The target is a bacterial DUF86 domain-containing protein: MKDLLCEYYKNLVQSIQWLEKSFQRCQGIAPDSEENIEKLETFAARFSRSVDILINKFLRSLDLAELESVERRLDSVIRAEKRGFVENYEELIELKNLRNELAHEYLEELFLQKIALVEEYSKKLFQIVQRIDWYMKNSNFCE

The starting nanobody, numbered sequentially along its chain: QVQLQESGGGLVQAGGSLRLSCAASGNIRSVLGMGWYRQAPGKEREFVAAIGIFGGTFYADSVKGRFTISRDNAKNTVYLQMNSLKPEDTAVYYCASSDRGYWGQGTQVTVSS

Predicted complex (target, then binder):
């Protein structure tokens, strides 16, 4: 359990480093060329990967490592608020909802309309993962 | 709540080097990654370099291989080492947080021929 938690923690940190790269590359660009659209698609994909690792892997594995119940999916995000990772667990639900919208958005025009939300929500995600990093460094899980 | 203070600007000959510093104070835990932007007279502010919350570095194509960003966490300071300077690097250089919520006042870099 602790080995898997530590693997997911490392994967989460690594995924955030890739997302930061796209966040910087996509500042101020317009979807006016194939190259820019590809950069924006990469940014959205990296955002979605980081949200998936956070919610579906890291938070769930942390609950299991602390002997918490994982029967209800809402419980893990509520515990994330109690652990201090977010001010309000609804922020995690918003991240998940945007991730799900991106996964189902096949029309380029509608996808590009959501890119501004990807930038805004990436800022929230960076803050959350920084708080997780402080939590993990003050614990004995991953020495 | 966060204050950013640049230093290290000045006049330098083409081909020379200069090191900029950005010291952060206040509620520094609210600061995500840190970066540098620059603005030449009559031009828009442009990205130069950034260092992420986990140490990843990013550079504009125009400065890759010449500029190096680094961080000293003990001093809450980010540095920009600028080598092989060119006249087109002349600008006011601004330190900023990655989310661009906090900015320094700027420091002038002038590269003469």
């Amino acid at each position: 359990m602790k080995d898997l938690l530590c693997e997911y923690y490392k994967n989460l940190v690594q995924s955030i480093q890739w997302l930061e790269k796209s966040f910087q590359r996509c500042q101020g660009i317009a979807p006016d060329s194939e190259e820019n659209i590809e950069k924006l698609e990469t940014f959205a994909a990296r955002f979605s990967r980081s949200v998936d690792i956070l919610i579906n892997k890291f938070l769930r594995s942390l609950d299991l490592a602390e002997l918490e119940s994982v029967e209800r999916r809402l419980d893990s995000v509520i515990r994330a608020e109690k652990r201090g990772f977010v001010e309000n667990y609804e922020e995690l639900i918003e991240l998940k909802n945007l991730r799900n919208e991106l996964a189902h958005e096949y029309l380029e025009e509608l996808f590009l309309q959501k890119i501004a939300l990807v930038e805004e929500y990436s800022k929230k995600l960076f803050q959350i993962v920084q708080r997780i990093d402080w939590y993990m460094k003050n614990s004995n899980f991953c020495e | 709540q966060v204050q950013l203070q640049e230093s290290g600007g000045g006049l330098v000959q083409a081909g020379g080097s200069l090191r900029l510093s950005c010291a952060a104070s206040g509620n520094i835990r609210s600061v995500l990654g840190m970066g540098w932007y620059r603005q030449a007279p009559g031009k828009e502010r442009e990205f130069v370099a950034a260092i992420g919350i986990f140490g990843g570095t990013f550079y504009a194509d125009s400065v890759k291989g010449r500029f190096t960003i680094s961080r000293d966490n003990a001093k809450n300071t980010v540095y920009l080492q600028m080598n092989s300077l060119k006249p087109e690097d002349t600008a006011v250089y601004y330190c900023a947080s990655s989310d661009r919520g906090y900015w320094g006042q700027g420091t002038q870099v002038t590269v003469s021929s």

Every structure and outcome here is a computer prediction, with no experimental check.

Can the F58I variant out-bind the starting design? Yes, it is predicted to. In CDR2, Phe58 lies against the target's Glu20 and Lys21, while Ile58 meets Gln24 and Arg25 further along that helix. The binder's framework Tyr37 gains a hydrogen bond to target Gln24, though its Arg100 loses one to Gln27. The smaller, branched side chain may let the nanobody settle more comfortably. This candidate becomes the reference, the design that later swaps build on and are compared with.

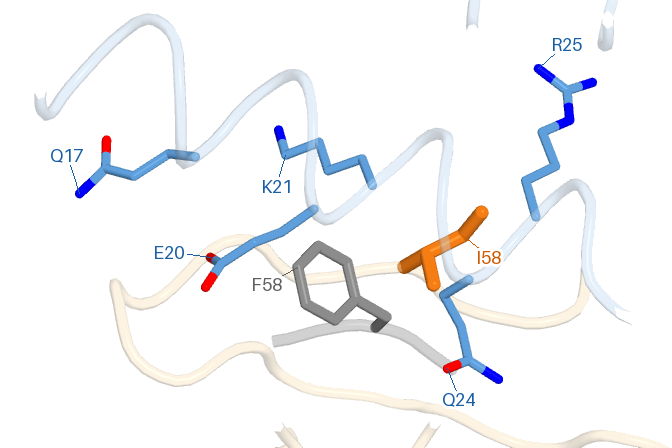
F58I near target Glu20, Lys21, Gln24 and Arg25, with the old side chain gray, the new one orange and target residues blue. Dashes in these pictures mark polar contacts in a single prediction; only those that persist from model to model count as bonds in the text.

Would G52D disrupt binding? Yes, severely in the prediction. CDR2's Gly52 only grazes target Glu20, and with aspartate there the model cannot place the nanobody reliably. Crowding or repulsion from the glutamate could be responsible. Gly52 stays.

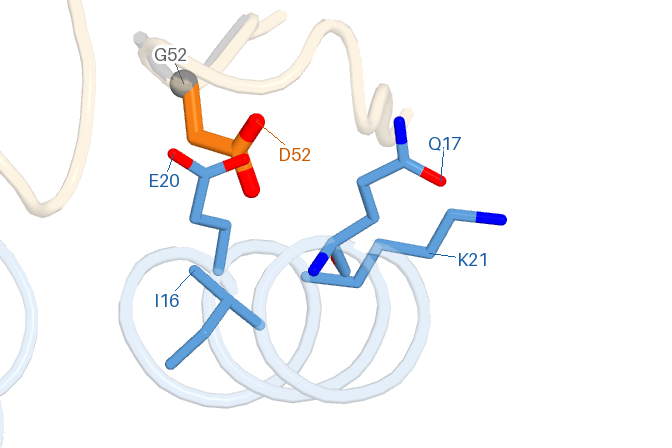
G52D laid onto the reference pose, near target Gln17, Glu20 and Lys21.

Is F54L+S98A a gain-of-affinity combination? No, predicted affinity is about unchanged. Leu54 in CDR2 keeps phenylalanine's contacts with target Ile16, Val129 and Asp133 and its backbone hydrogen bonds to Gln17 and Glu20, but no longer rests against Glu20 or Gln130. In CDR3, Ala98 gives up serine's hydrogen bond to target Gln24. The losses seem tolerable, but neither swap is kept.

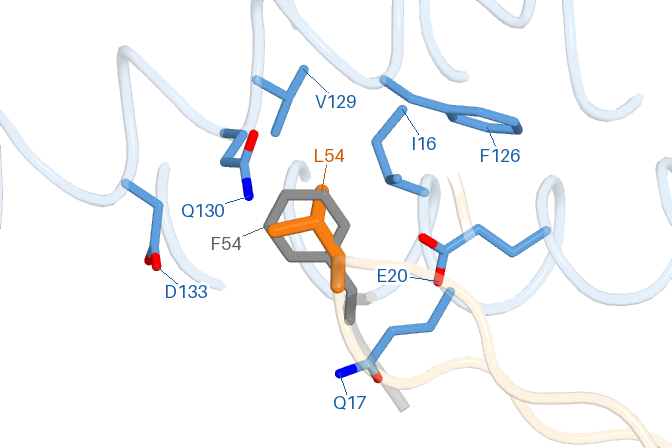
F54L among target Ile16, Gln17, Glu20, Val129, Gln130 and Asp133.

Can L32F out-bind the reference? Yes, the model says it can. Leu32 in CDR1 reaches only target Lys123, whereas Phe32 also covers Phe126 and Gln127. The broad aromatic ring seems to suit this helix face, enough to outweigh the loss of the binder's Tyr37 and Phe47 contacts with target Gln24. Phe32 joins the reference.

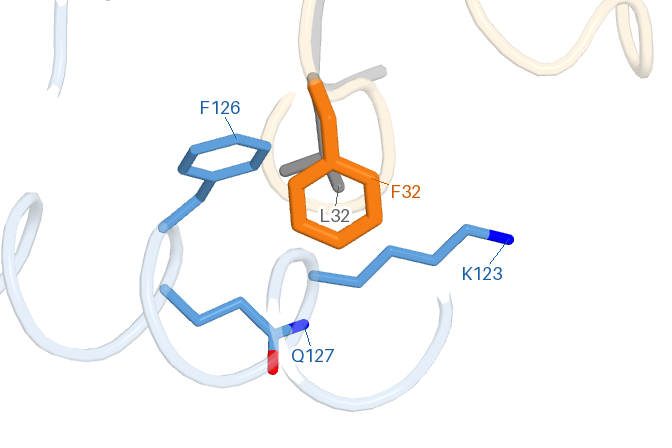
L32F beside target Lys123, Phe126 and Gln127.

Would F54H+G101K disrupt binding? No, it enhances predicted binding. His54 keeps phenylalanine's contacts with target Ile16, Glu20, Val129 and Gln130, and now both touches Phe126 and hydrogen-bonds to its backbone. A compact ring with polar nitrogens plausibly suits this partly greasy, partly polar site. CDR3 position 101 makes no lasting target contact as glycine or lysine, so histidine is the likelier contributor, though the swaps are not tested separately. Both carry forward.

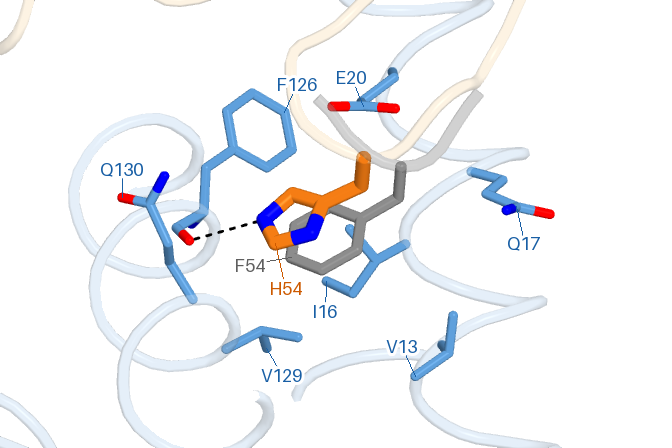
F54H among target Ile16, Glu20, Phe126, Val129 and Gln130.

Does F32Q+I58W bring a gain in affinity? No, predicted affinity drops sharply. Gln32 still meets target Lys123 and Phe126 but lets go of Gln127, and Trp58 keeps Lys21 and Arg25 but loses Gln24. The binder's Arg100 also loses its hydrogen bond to the target's Gln27 backbone. Removing a ring at 32 and adding bulk at 58 may both hurt, and neither is kept.

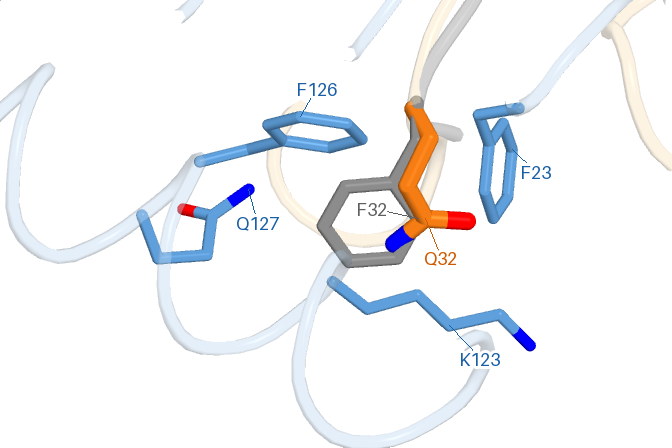
F32Q next to target Lys123, Phe126 and Gln127.

Can G52L out-bind the reference? No, it is predicted to fall far short. Glycine just skims target Glu20 and Gln24, and leucine leaves the nanobody without a dependable placement. Since an uncharged side chain fares as badly as aspartate, lack of room or a need for glycine's flexibility explains more than charge does. The swap is dropped.

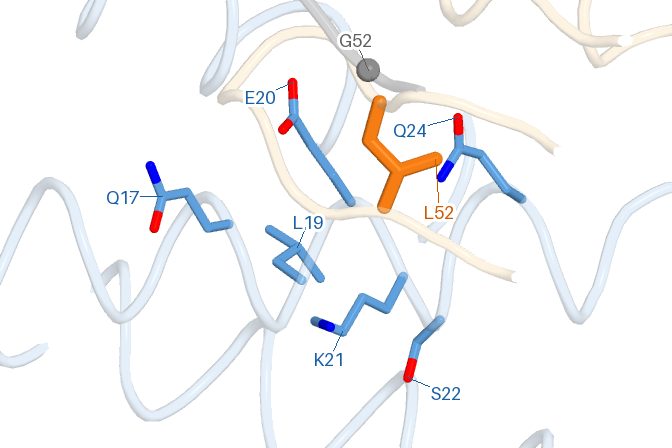
G52L overlaid on the reference pose, near target Glu20, Lys21 and Gln24.

Would H54Y disrupt binding? Yes, modelled binding weakens. Tyrosine reaches target Val13 and Asp133 and hydrogen-bonds to the backbone of Val129 and Gln130, but gives up histidine's hold on Phe126. The binder's neighboring Gly55 also loses its backbone hydrogen bond to target Glu20. The longer ring may nudge CDR2 out of place despite its new contacts. His54 remains.

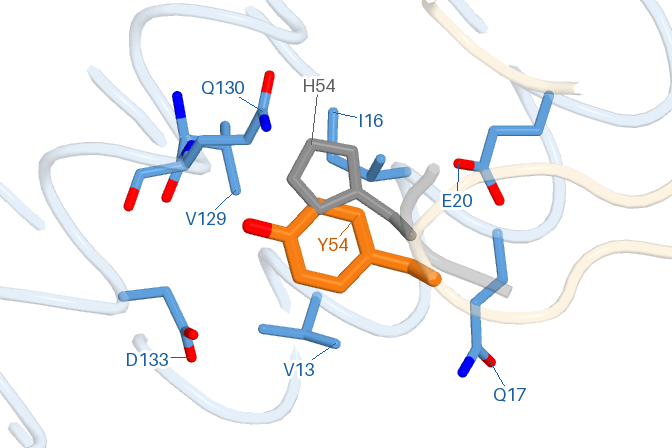
H54Y among target Val13, Ile16, Glu20, Val129, Gln130 and Asp133.

Is A50V a gain-of-affinity swap? No, computed affinity hardly moves. At the start of CDR2, alanine and valine both sit against target Gln24, so the extra bulk finds no new partner. The binder's Arg100 loses its hydrogen bond to the target's Gln27 backbone at no evident cost. The reference keeps Ala50.

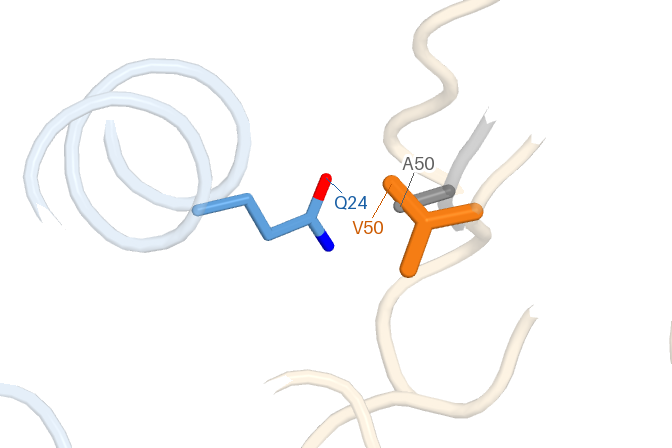
A50V against target Gln24.

Can S98I out-bind the reference? No, the prediction is roughly a tie. In this reference, CDR3's Ser98 only brushes target Gln24 and Gln27, while isoleucine nestles against Phe23 and Gln24. Hydrophobic contact with a phenylalanine ought to be welcome, and the contacts do not explain why it brings no gain. Ser98 stays.

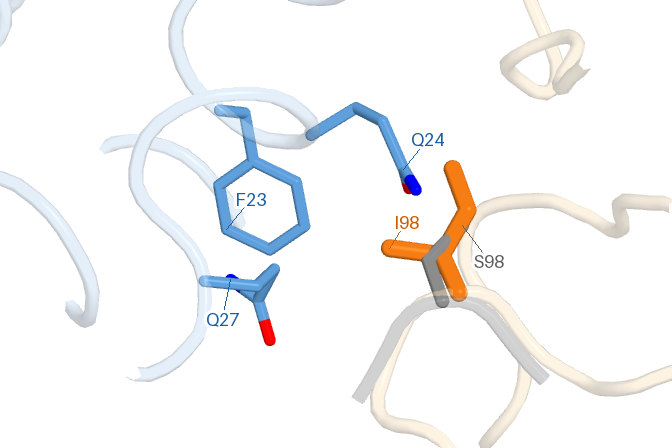
S98I near target Phe23, Gln24 and Gln27.

Would G52A+G55F disrupt binding? Yes, predicted binding suffers badly, and no trustworthy pose emerges. Both glycines belong to CDR2, where Gly52 lies close to target Glu20 and Gln24, and Gly55 hydrogen-bonds to Glu20 through its backbone. Side chains here could crowd the target or distort the loop, though either swap alone might be to blame. Both glycines are retained.

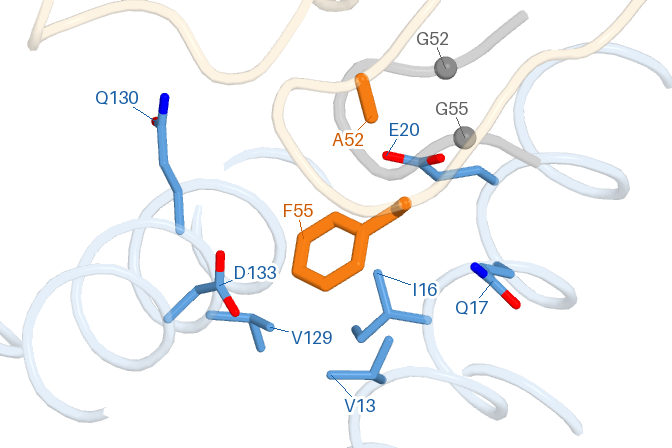
G52A+G55F with target Ile16, Gln17, Glu20 and Val129 among the residues drawn.

Is I53W+G56P a gain-of-affinity pair? No, it is predicted to be far worse, with the nanobody's position left uncertain. In the reference, CDR2's Ile53 and Gly56 both make backbone hydrogen bonds to target Glu20. Proline has no backbone NH to donate and stiffens the loop, while tryptophan demands much more room than isoleucine. Either could upset this grip, and both are discarded.

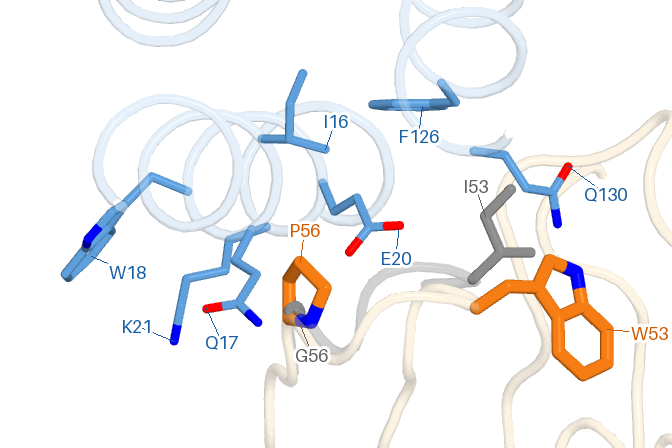
I53W+G56P laid onto the reference pose, near target Gln17, Glu20, Lys21 and Phe126.

Can R29D+T57V out-bind the reference? Yes, according to the model. CDR1's Arg29 sits near the target's Arg131, positive beside positive, whereas Asp29 removes that pairing and only grazes Gln127. In CDR2, Thr57's backbone hydrogen bond to target Lys21 gives way to a faint touch from valine. The binder's Tyr37 and Phe47 also regain their contacts with target Gln24. Relief of repulsion is a plausible cause, but neither swap can claim the credit alone. Both enter the reference.

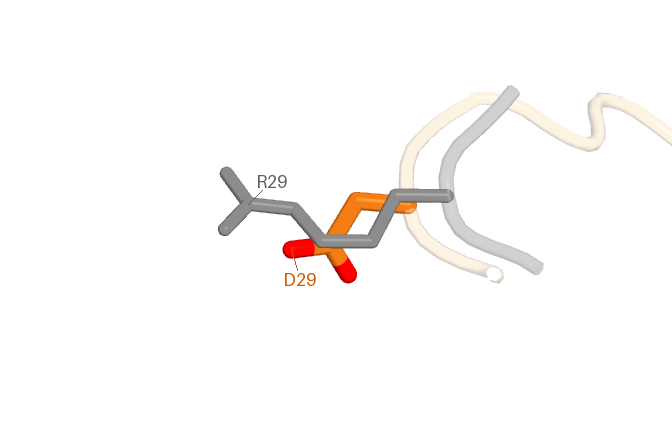
R29D, with no target residue close enough to be drawn.

Would A50Q disrupt binding? Yes, the modelled loss is large. Like alanine, glutamine touches target Gln24, but CDR3 pays a price: Ser98 loses its contact with target Phe23 and its hydrogen bond to Gln24, and Asp99 loses its salt bridge to Lys123. Valine is tolerated here, so the longer, polar side chain may be prying the surfaces apart. Ala50 stays.

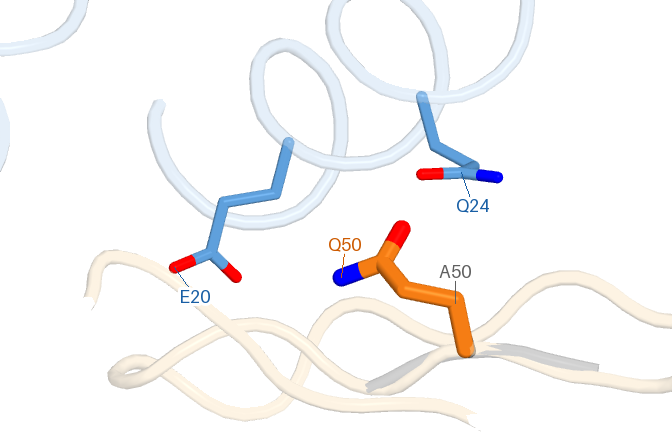
A50Q beside target Glu20 and Gln24.

Does A50L+I53Y raise affinity? No, it lowers predicted affinity greatly. Leu50 still meets target Gln24, but the binder's Tyr37 and Phe47 lose that residue, and its Ser98 loses target Phe23. Tyr53 keeps the backbone hydrogen bond to target Glu20 while trading isoleucine's contact with Phe126 for Gln130. Crowding at 50 would fit the glutamine result, though tyrosine may contribute too. Neither is kept.

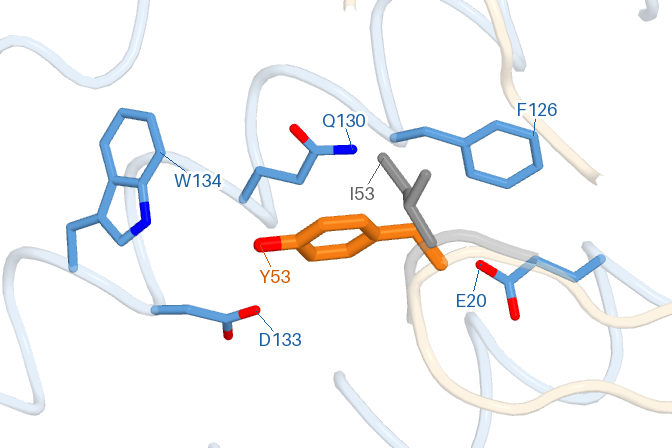
I53Y near target Glu20, Phe126 and Gln130.

The best design overall carries R29D+L32F+F54H+T57V+F58I+G101K. It is predicted to bind far better than the starting nanobody, and its interface is modelled with confidence.

Its sequence is: QVQLQESGGGLVQAGGSLRLSCAASGNIDSVFGMGWYRQAPGKEREFVAAIGIHGGVIYADSVKGRFTISRDNAKNTVYLQMNSLKPEDTAVYYCASSDRKYWGQGTQVTVSS

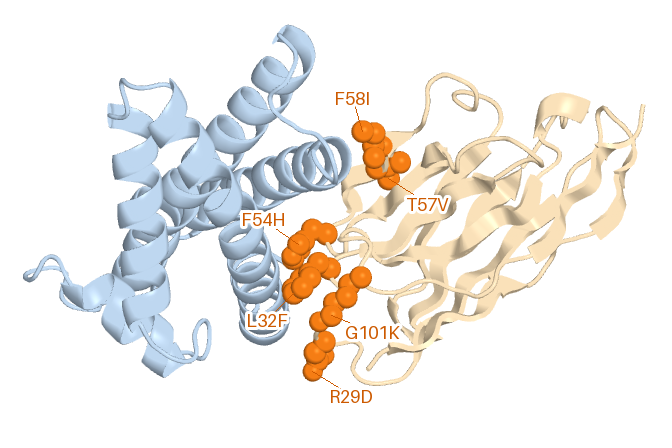
The final complex, with the target pale blue, the binder pale orange and side chains that differ from the start as orange spheres.

Against this target, the predictions favor a compact CDR2 whose backbone, from Ile53 through Gly56, hydrogen-bonds to target Glu20. That means keeping Gly52 and, on evidence from paired swaps, Ile53, Gly55 and Gly56. At binder position 54, histidine does better than tyrosine, fitting among target Ile16, Phe126 and Val129 and, in the final model, hydrogen-bonding to Asp133 and the Phe126 backbone.

Target Gln24 is the other hub, surrounded by the binder's Tyr37, Phe47, Ala50, Ser98 and Ile58. Here the models prefer alanine or valine at 50 and isoleucine over phenylalanine at 58, while 98 is more forgiving. The binder's aromatic Phe32 covers target Lys123, Phe126 and Gln127, its acidic Asp99 pairs with Lys123, and its Arg100 holds Gln27. The predictions argue against any side chain at 52, long ones at 50, extra bulk or proline in the CDR2 turn and, more tentatively, a positive charge at 29 facing the target's Arg131.